# Mutating a nanobody against an MmcQ/YjbR family protein

The target is a bacterial MmcQ/YjbR family DNA-binding protein: MTASRKGLTFEDIRRIALSFPGVEEGTSYGTPAFRVSRKFITRLHDEGEAMVMRMPFEEREMLMAREPETYFITDHYRDYPTVLVRISAVAEPVFRTLFERNWRAAAAKKHLKEFDGV

The starting nanobody, numbered sequentially along the chain: QVQLQESGGGLVQPGGSLRLSCAASGLILSDSLMSWYRQAPGKERELVATTIIGADYEQYADSVKGRFTISRDNAKNTVSLQMNSLKPEDTAVYYCNLFIIGLRGISEYWGQGTQVTVSS

Backbone model:
């Protein structure tokens, strides 16, 4: 009965996402989504159990092999460079890194400078 | 390039203890998963224990819970596995693994392994 690995709640996800410069919450396909400069970063999956995140195929395979309870796909995503990240299983520092990585790919130079303190 | 060096393997009697250590060189490791895996002859490699560098996180395989403890040395980039109440089925080569989920990509590194033999 020890606390099994307790990941995050969606409120944790929202707090982390909105801490990044320029990030706004909206919707995508009927669920909450986060964008910067109108560019997609991530969204809550239709069933609410995971975040939908861009992930190159090779890296996705590494994640899914390493932590299959945390990282997975449905058949829909098989041919898209995307991984589902189970909110209840992912550690906060790991999610923060994954979010930052996707945020940096989308963020404007102004936001990058604000975040890096330059 | 990261290099991992295990130490502390050996031969022990059932019920004995061993302490494995893994030293990582070449990188400052933040938010990385550092794990111990083991592989017995004829079996697939299996996860034994995991910690996250810089976080208060530990996870264990069911077969070792209560007997093994993963810990981080205050010296940077060193992780240990304390193995108590050892059983013959714990006999395996134990591997240190570093899994980096970083801003520029995902990387995985393996040590060469250290033999643990539990024999009556």

All structures here are computer models, and the effects on binding are predicted from them rather than measured.

## Around the target's Arg66

T50I with S107D: predicted binding deteriorates sharply versus the parent, which for now is the starting nanobody. Binder Thr50 in CDR2 only grazes target Arg66, and Ser107 in CDR3 only grazes target Met62. The mutant has no reliable pose, so we can't tell whether the added bulk, the new charge or both are responsible.

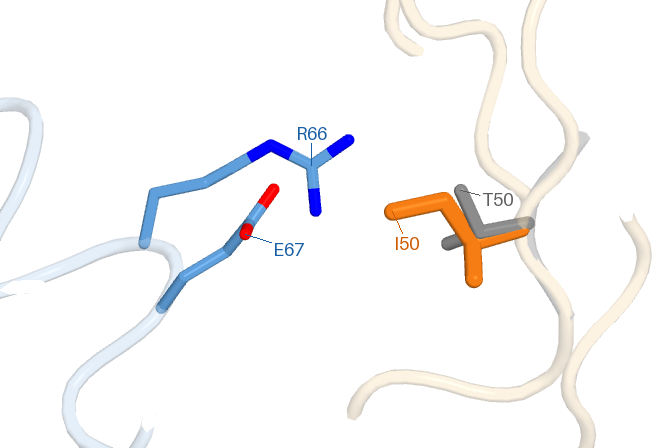
T50I overlaid on the parent's pose near target Arg66 and Glu67, with the old side chain gray, the new one orange and target residues blue. Throughout, dashed lines are the polar contacts of just the one model drawn; the text goes by what most predictions agree on, which may be fewer bonds.

With F99W in place, the binder is predicted to underperform the parent. Phe99 in CDR3 rests against the target's helical residues Met62, Leu63 and Arg66. Trp reaches the same residues, but the pose moves: binder Gly102 gains a backbone hydrogen bond to target Arg101, while binder Ile101 leaves target Leu98. The larger ring may be hard to fit here.

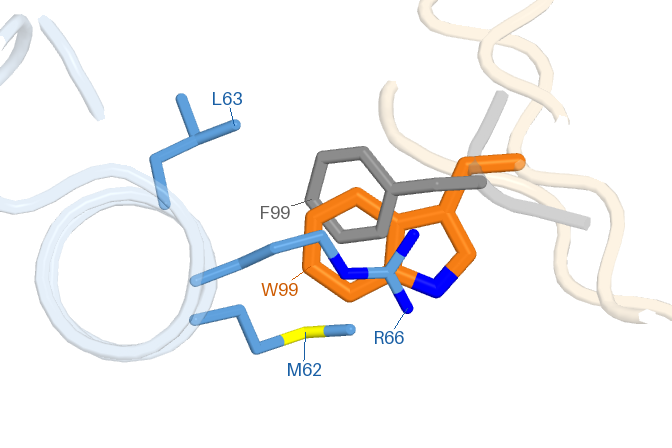
F99W beside target Met62, Leu63 and Arg66.

Carrying L33G and F99W together, the binder is expected to bind about as well as the parent. Gly33 in CDR1 gives up leucine's packing on target Arg66, and Trp99 now also reaches target Glu67. In the shifted pose, binder Tyr57 picks up Glu67 too, but binder Ser35 loses its hydrogen bond to Arg66 and Ile101 leaves target Val94. Since F99W alone does worse, removing the side chain at 33 plausibly makes room for Trp. The parent stays.

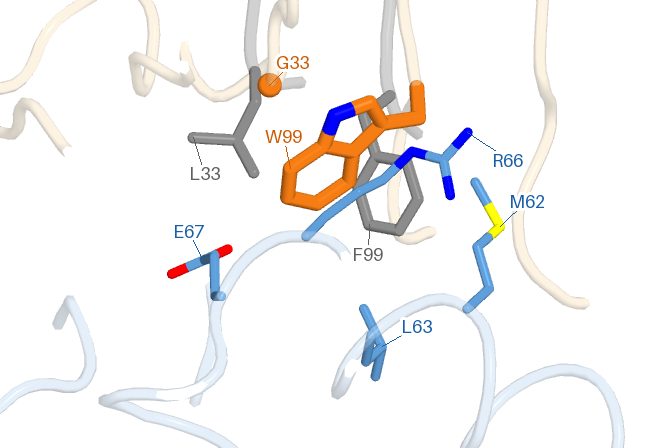
F99W and L33G with target Met62, Leu63, Arg66 and Glu67.

Think of N97D as a neutral mutation for predicted binding. Asn97 in CDR3 goes from brushing target Arg66 to forming a salt bridge with it as Asp, while binder Leu33 loses its packing there. The bridge may simply be offset by that loss and the cost of desolvating a charge, and the mutation is not kept.

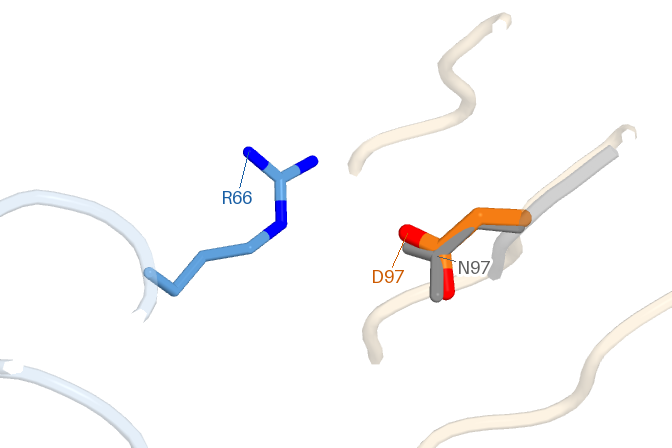
N97D next to target Arg66.

## CDR2 and the middle of CDR3

In the model, I53V plus G102S leaves the binder about as sticky as the parent. CDR2 position 53 has no consistent target contact as either Ile or Val. In CDR3, Ser102 skims target Thr97 and Arg101 just as Gly does. Binder Leu33 slips off target Arg66, but these small changes at the margins seem tolerated. Neither is carried forward.

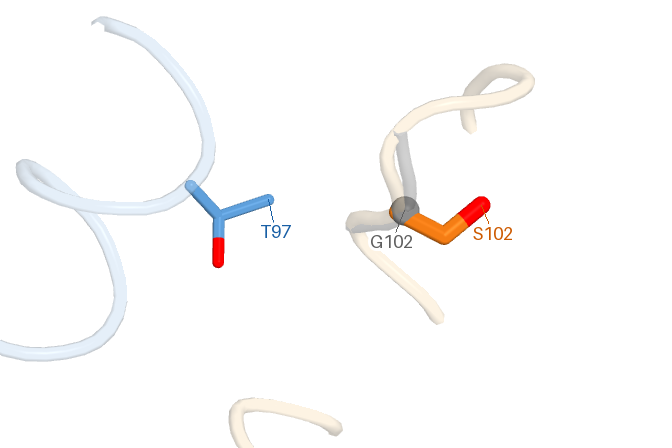
G102S near target Thr97.

The T50P, F99I variant is predicted to bind less strongly. Pro50, like Thr, hardly meets target Arg66. Ile99 keeps target Met62 and Arg66 but misses Leu63, and the pose moves. Proline could strain the binder's strand, or the β-branched Ile could fit poorly, and this design can't separate the two.

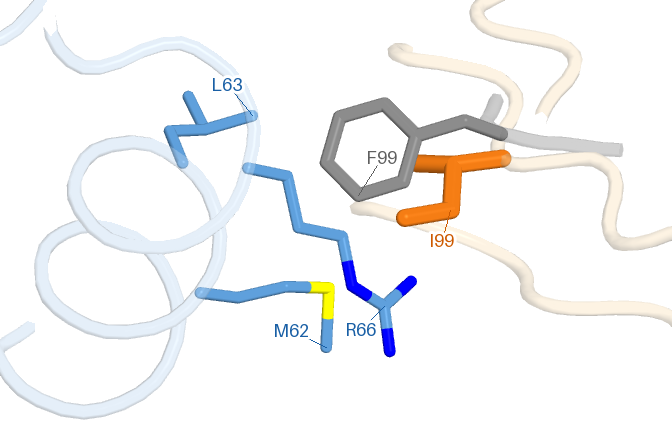
F99I against target Met62, Leu63 and Arg66.

G102I: computed binding falls below the parent's. Where Gly102 only skims the target, Ile102 and its binder neighbor Leu103 both make backbone hydrogen bonds to target Arg101. However, binder Ile101 comes off target Val94. A bulky residue may reshape the loop at a cost those bonds don't repay.

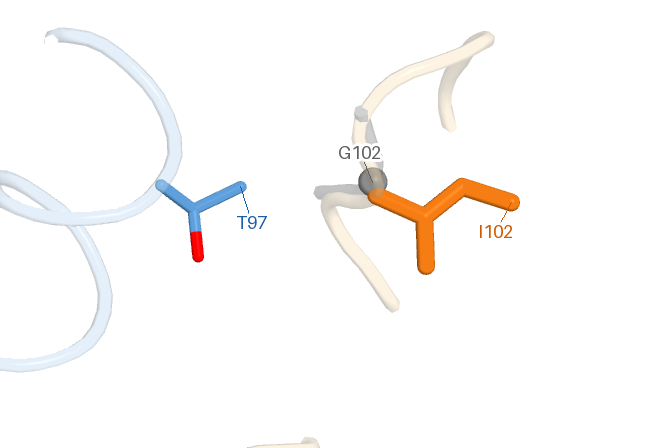
G102I near target Thr97.

## Binder positions 33 and 99

With F99E in place, the binder is predicted to fall far short of the parent. The ring that covers target Met62, Leu63 and Arg66 becomes a carboxylate, and no dependable pose emerges. An acid might look like a good partner for arginine, but this spot probably needs nonpolar surface against Met62 and the hydrocarbon stem of Arg66.

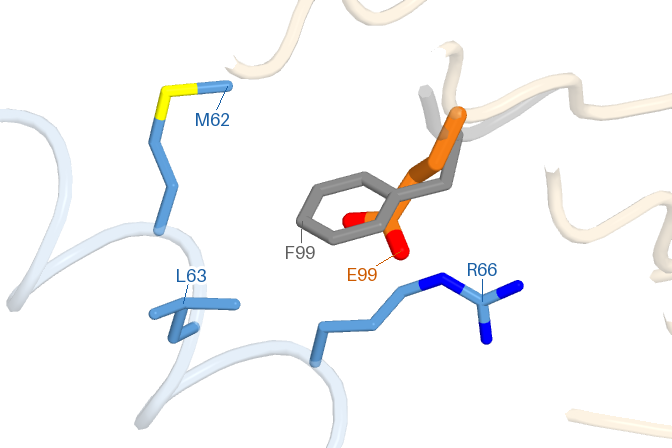
F99E overlaid on the parent's pose, with target Met62, Leu63 and Arg66.

Given L33Y and F99L, the binder is expected to bind the target more readily, and this design becomes the parent. Leu33 packs only on target Arg66, whereas Tyr33 also covers Glu67 and Val94 and hydrogen-bonds to the loop residues Glu67 and Tyr71. Leu99 holds target Met62 and Arg66, though both it and binder Ile101 are now off Leu63.

Nearby, binder Asp31 adds packing on target Val94 and a hydrogen bond to Thr97, and binder Tyr57 hydrogen-bonds to target Glu67. Tyrosine suits this mixed polar and greasy patch, and a smaller residue at 99 may give it room, but the gain belongs to the pair.

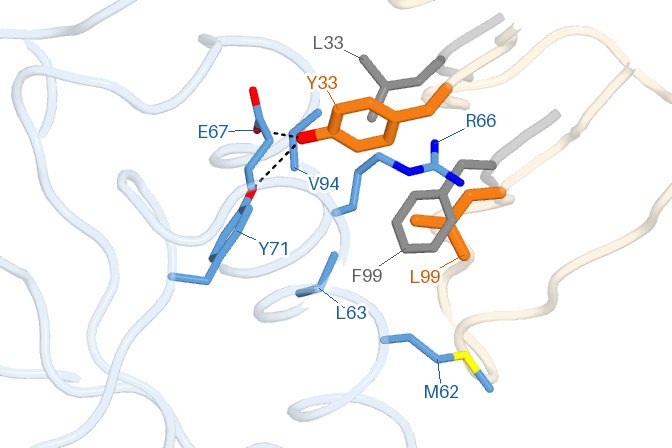
L33Y and F99L among target Met62, Leu63, Arg66, Glu67, Tyr71 and Val94.

## The far end of CDR3

Think of E108D as a downgrade to predicted binding. Binder Glu108 forms a salt bridge with target Arg66, while Asp108 just rests on target Met62. The charge is the same, but a side chain one methylene shorter apparently can't deliver it to the arginine.

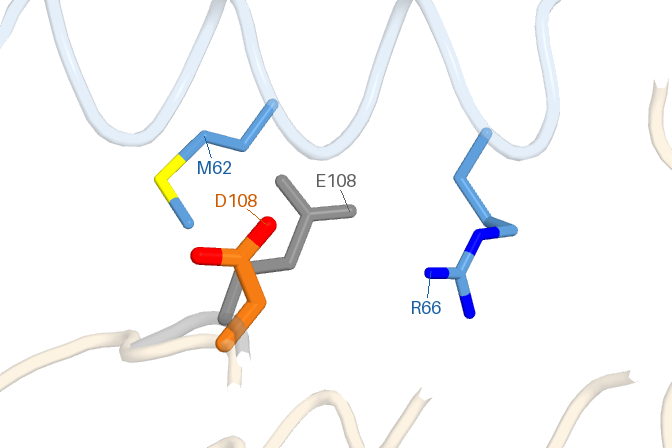
E108D with target Met62 and Arg66.

In the model, L103I makes the binder no more or less sticky. Either isomer packs against target Glu100 and Arg101, and binder Ile101 gains a contact with target Thr97. Lying along these long, flexible side chains probably doesn't demand an exact shape. The parent keeps Leu103.

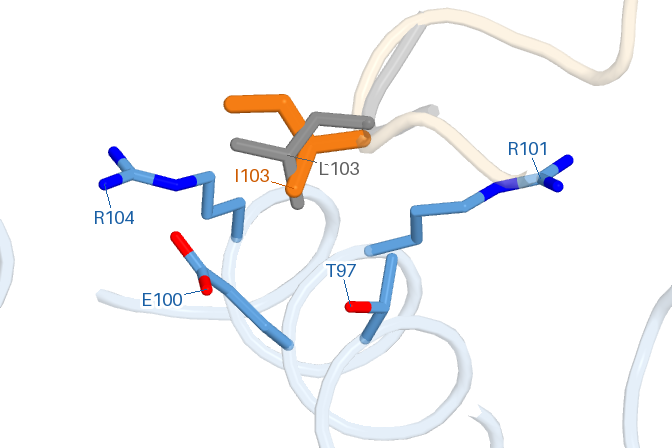
L103I near target Thr97, Glu100, Arg101 and Arg104.

The I106V variant is expected to bind more weakly. Binder Ile106 packs on target Met55, Glu59, Met62 and Leu63, with a backbone hydrogen bond to Glu59. Val keeps that bond but no longer reaches Met55 or Leu63. Binder Ile101 regains Leu63, yet the smaller side chain seems to leave this largely hydrophobic patch underfilled.

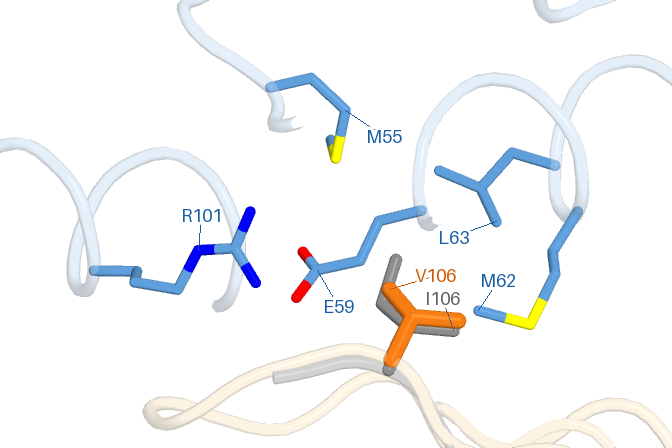
I106V with target Met55, Glu59, Met62, Leu63 and Arg101.

## CDR1 and the target's N-terminal loop

D31S: predicted binding improves over the parent, so Ser31 is carried forward. Asp31 in CDR1 packs on target Pro93 and Val94 and hydrogen-bonds to Thr97. Ser keeps Val94 and the hydrogen bond but drops Pro93, and binder Leu99 loses target Met62. The contacts alone don't explain the gain, though a neutral hydroxyl may be cheaper than a charge to bury beside nonpolar residues.

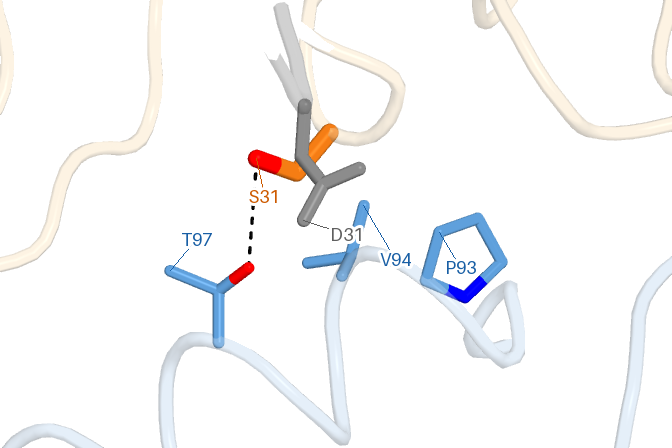
D31S beside target Pro93, Val94 and Thr97.

With D56K and G102L in place, the binder is predicted to trail the parent. Asp56 in CDR2 packs on target Arg5 and shares a backbone hydrogen bond with it. Lys56 merely brushes target Ser4, Arg5 and Lys6, perhaps repelled by their net positive charge. Leu102 stays as marginal to target Thr97 and Arg101 as Gly, but bulk here has already fared poorly, so either mutation could contribute.

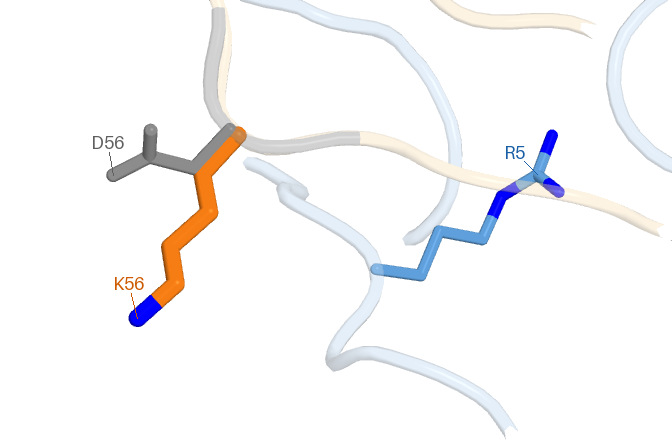
D56K near target Arg5.

## Side chains facing the target's Met55 to Glu67

Carrying L99A, the binder is expected to bind less readily. Leu99 packs on target Arg66, which Ala scarcely reaches. Binder Tyr33 gains target Leu63, but framework Tyr37 loses its hydrogen bond to Arg66, and binder Ala55 and Asp56 come off target Pro93 and Arg5, respectively. Leucine's bulk may help seat the wider interface.

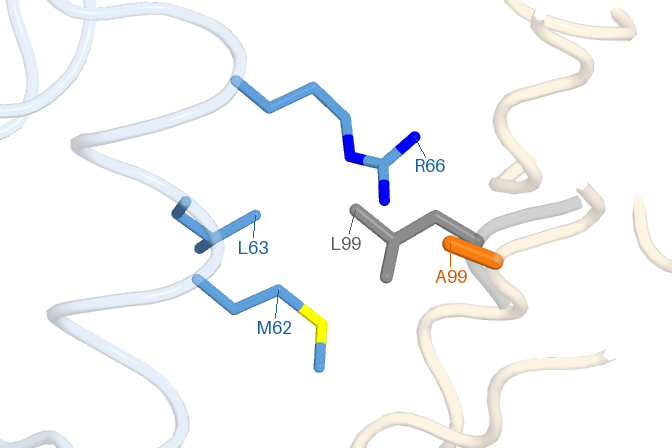
L99A facing target Met62, Leu63 and Arg66.

Think of Y33F as a step down in predicted binding. Phe33 still packs on target Glu67 and Val94, but the hydrogen bonds to Glu67 and Tyr71 go, along with the packing on Arg66. Only the hydroxyl has been removed, which suggests that it both supplies polar contacts and positions the ring.

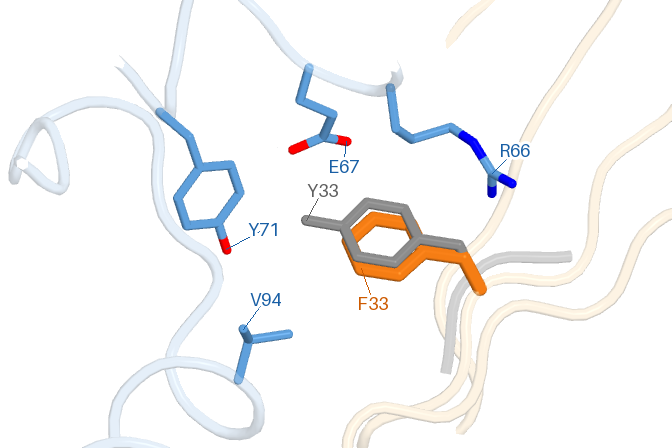
Y33F with target Arg66, Glu67, Tyr71 and Val94.

In the model, L99S renders the binder far less sticky. Ser99 trades leucine's packing on target Arg66 for a hydrogen bond to it. Taken with the Ala and Glu designs, this suggests that position 99 needs hydrophobic volume and that a polar contact is a poor substitute.

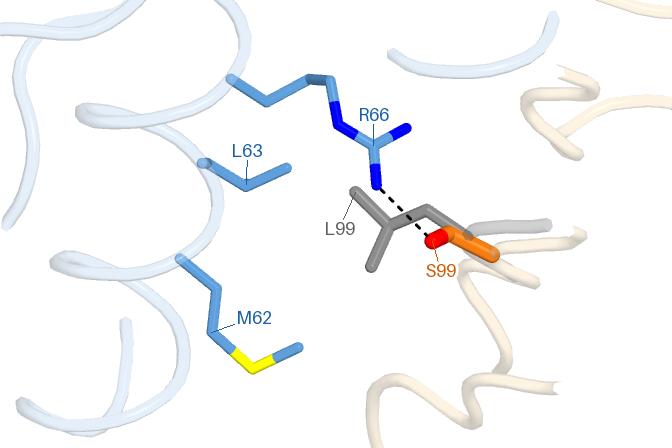
L99S facing target Met62, Leu63 and Arg66.

The I106F variant is predicted to bind more strongly and replaces the parent. Phe106 keeps isoleucine's backbone hydrogen bond to target Glu59 and its packing on Glu59, Met62 and Leu63, and extends to Met55 and Leu98. The ring seems to fill the space that Val leaves open.

Elsewhere, binder Tyr33 gains target Leu63, Thr50 packs on target Arg66, and Gly54 makes a backbone hydrogen bond with target Ser4. The gain comes despite the loss of the hydrogen bonds from binder Tyr33 to target Tyr71 and binder Ser35 to target Arg66, and of binder Ala55's packing on target Pro93.

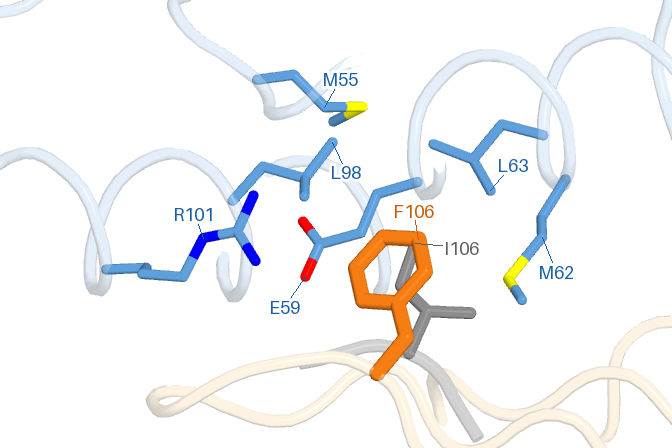
I106F among target Met55, Glu59, Met62, Leu63, Leu98 and Arg101.

## What this target wants from a binder

The best design carries D31S, L33Y, F99L and I106F. It has a confidently modelled interface and is predicted to bind far better than the starting nanobody.

Its sequence: QVQLQESGGGLVQPGGSLRLSCAASGLILSSSYMSWYRQAPGKERELVATTIIGADYEQYADSVKGRFTISRDNAKNTVSLQMNSLKPEDTAVYYCNLLIIGLRGFSEYWGQGTQVTVSS

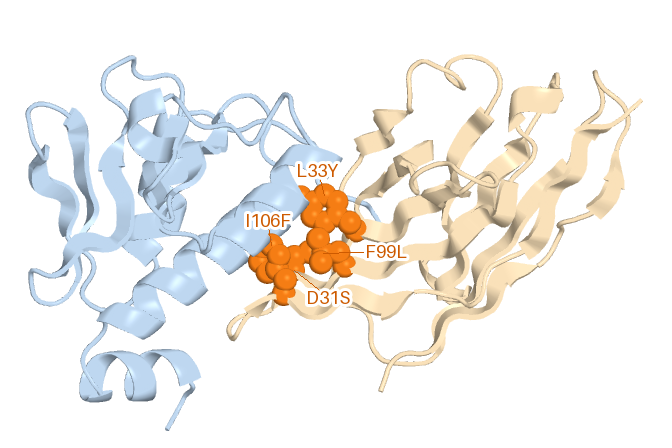
The final complex, with the target pale blue, the binder pale orange and the side chains that differ from the start as orange spheres.

The predictions favor surrounding target Arg66 with both packing and polar partners. Binder Tyr33, Leu47, Thr50 and Leu99 pack on it, Tyr37 and Asn97 hydrogen-bond to it, and Glu108 supplies a salt bridge. Position 99 does best with a hydrophobe such as Leu, alongside a Tyr33 whose hydroxyl reaches target Glu67.

They also favor a large hydrophobe at binder 106, with Phe covering target Met55, Met62, Leu63 and Leu98 while its backbone bonds to Glu59. At the edges, binder 31 prefers neutral Ser to Asp beside target Pro93 and Val94, and 103 accepts Leu or Ile. In CDR2, Gly54 and Asp56 make backbone bonds to target Ser4 and Tyr57 lies against target Lys6, Glu67 and Glu69, though their contributions are not isolated.

The models argue against tiny, polar or charged residues at binder 99, Trp there next to Leu33, bulk at 102, shorter side chains at 106 or 108, and removing the Tyr33 hydroxyl. An extra hydrogen bond or salt bridge is no guarantee of better predicted binding, especially when it costs hydrophobic packing.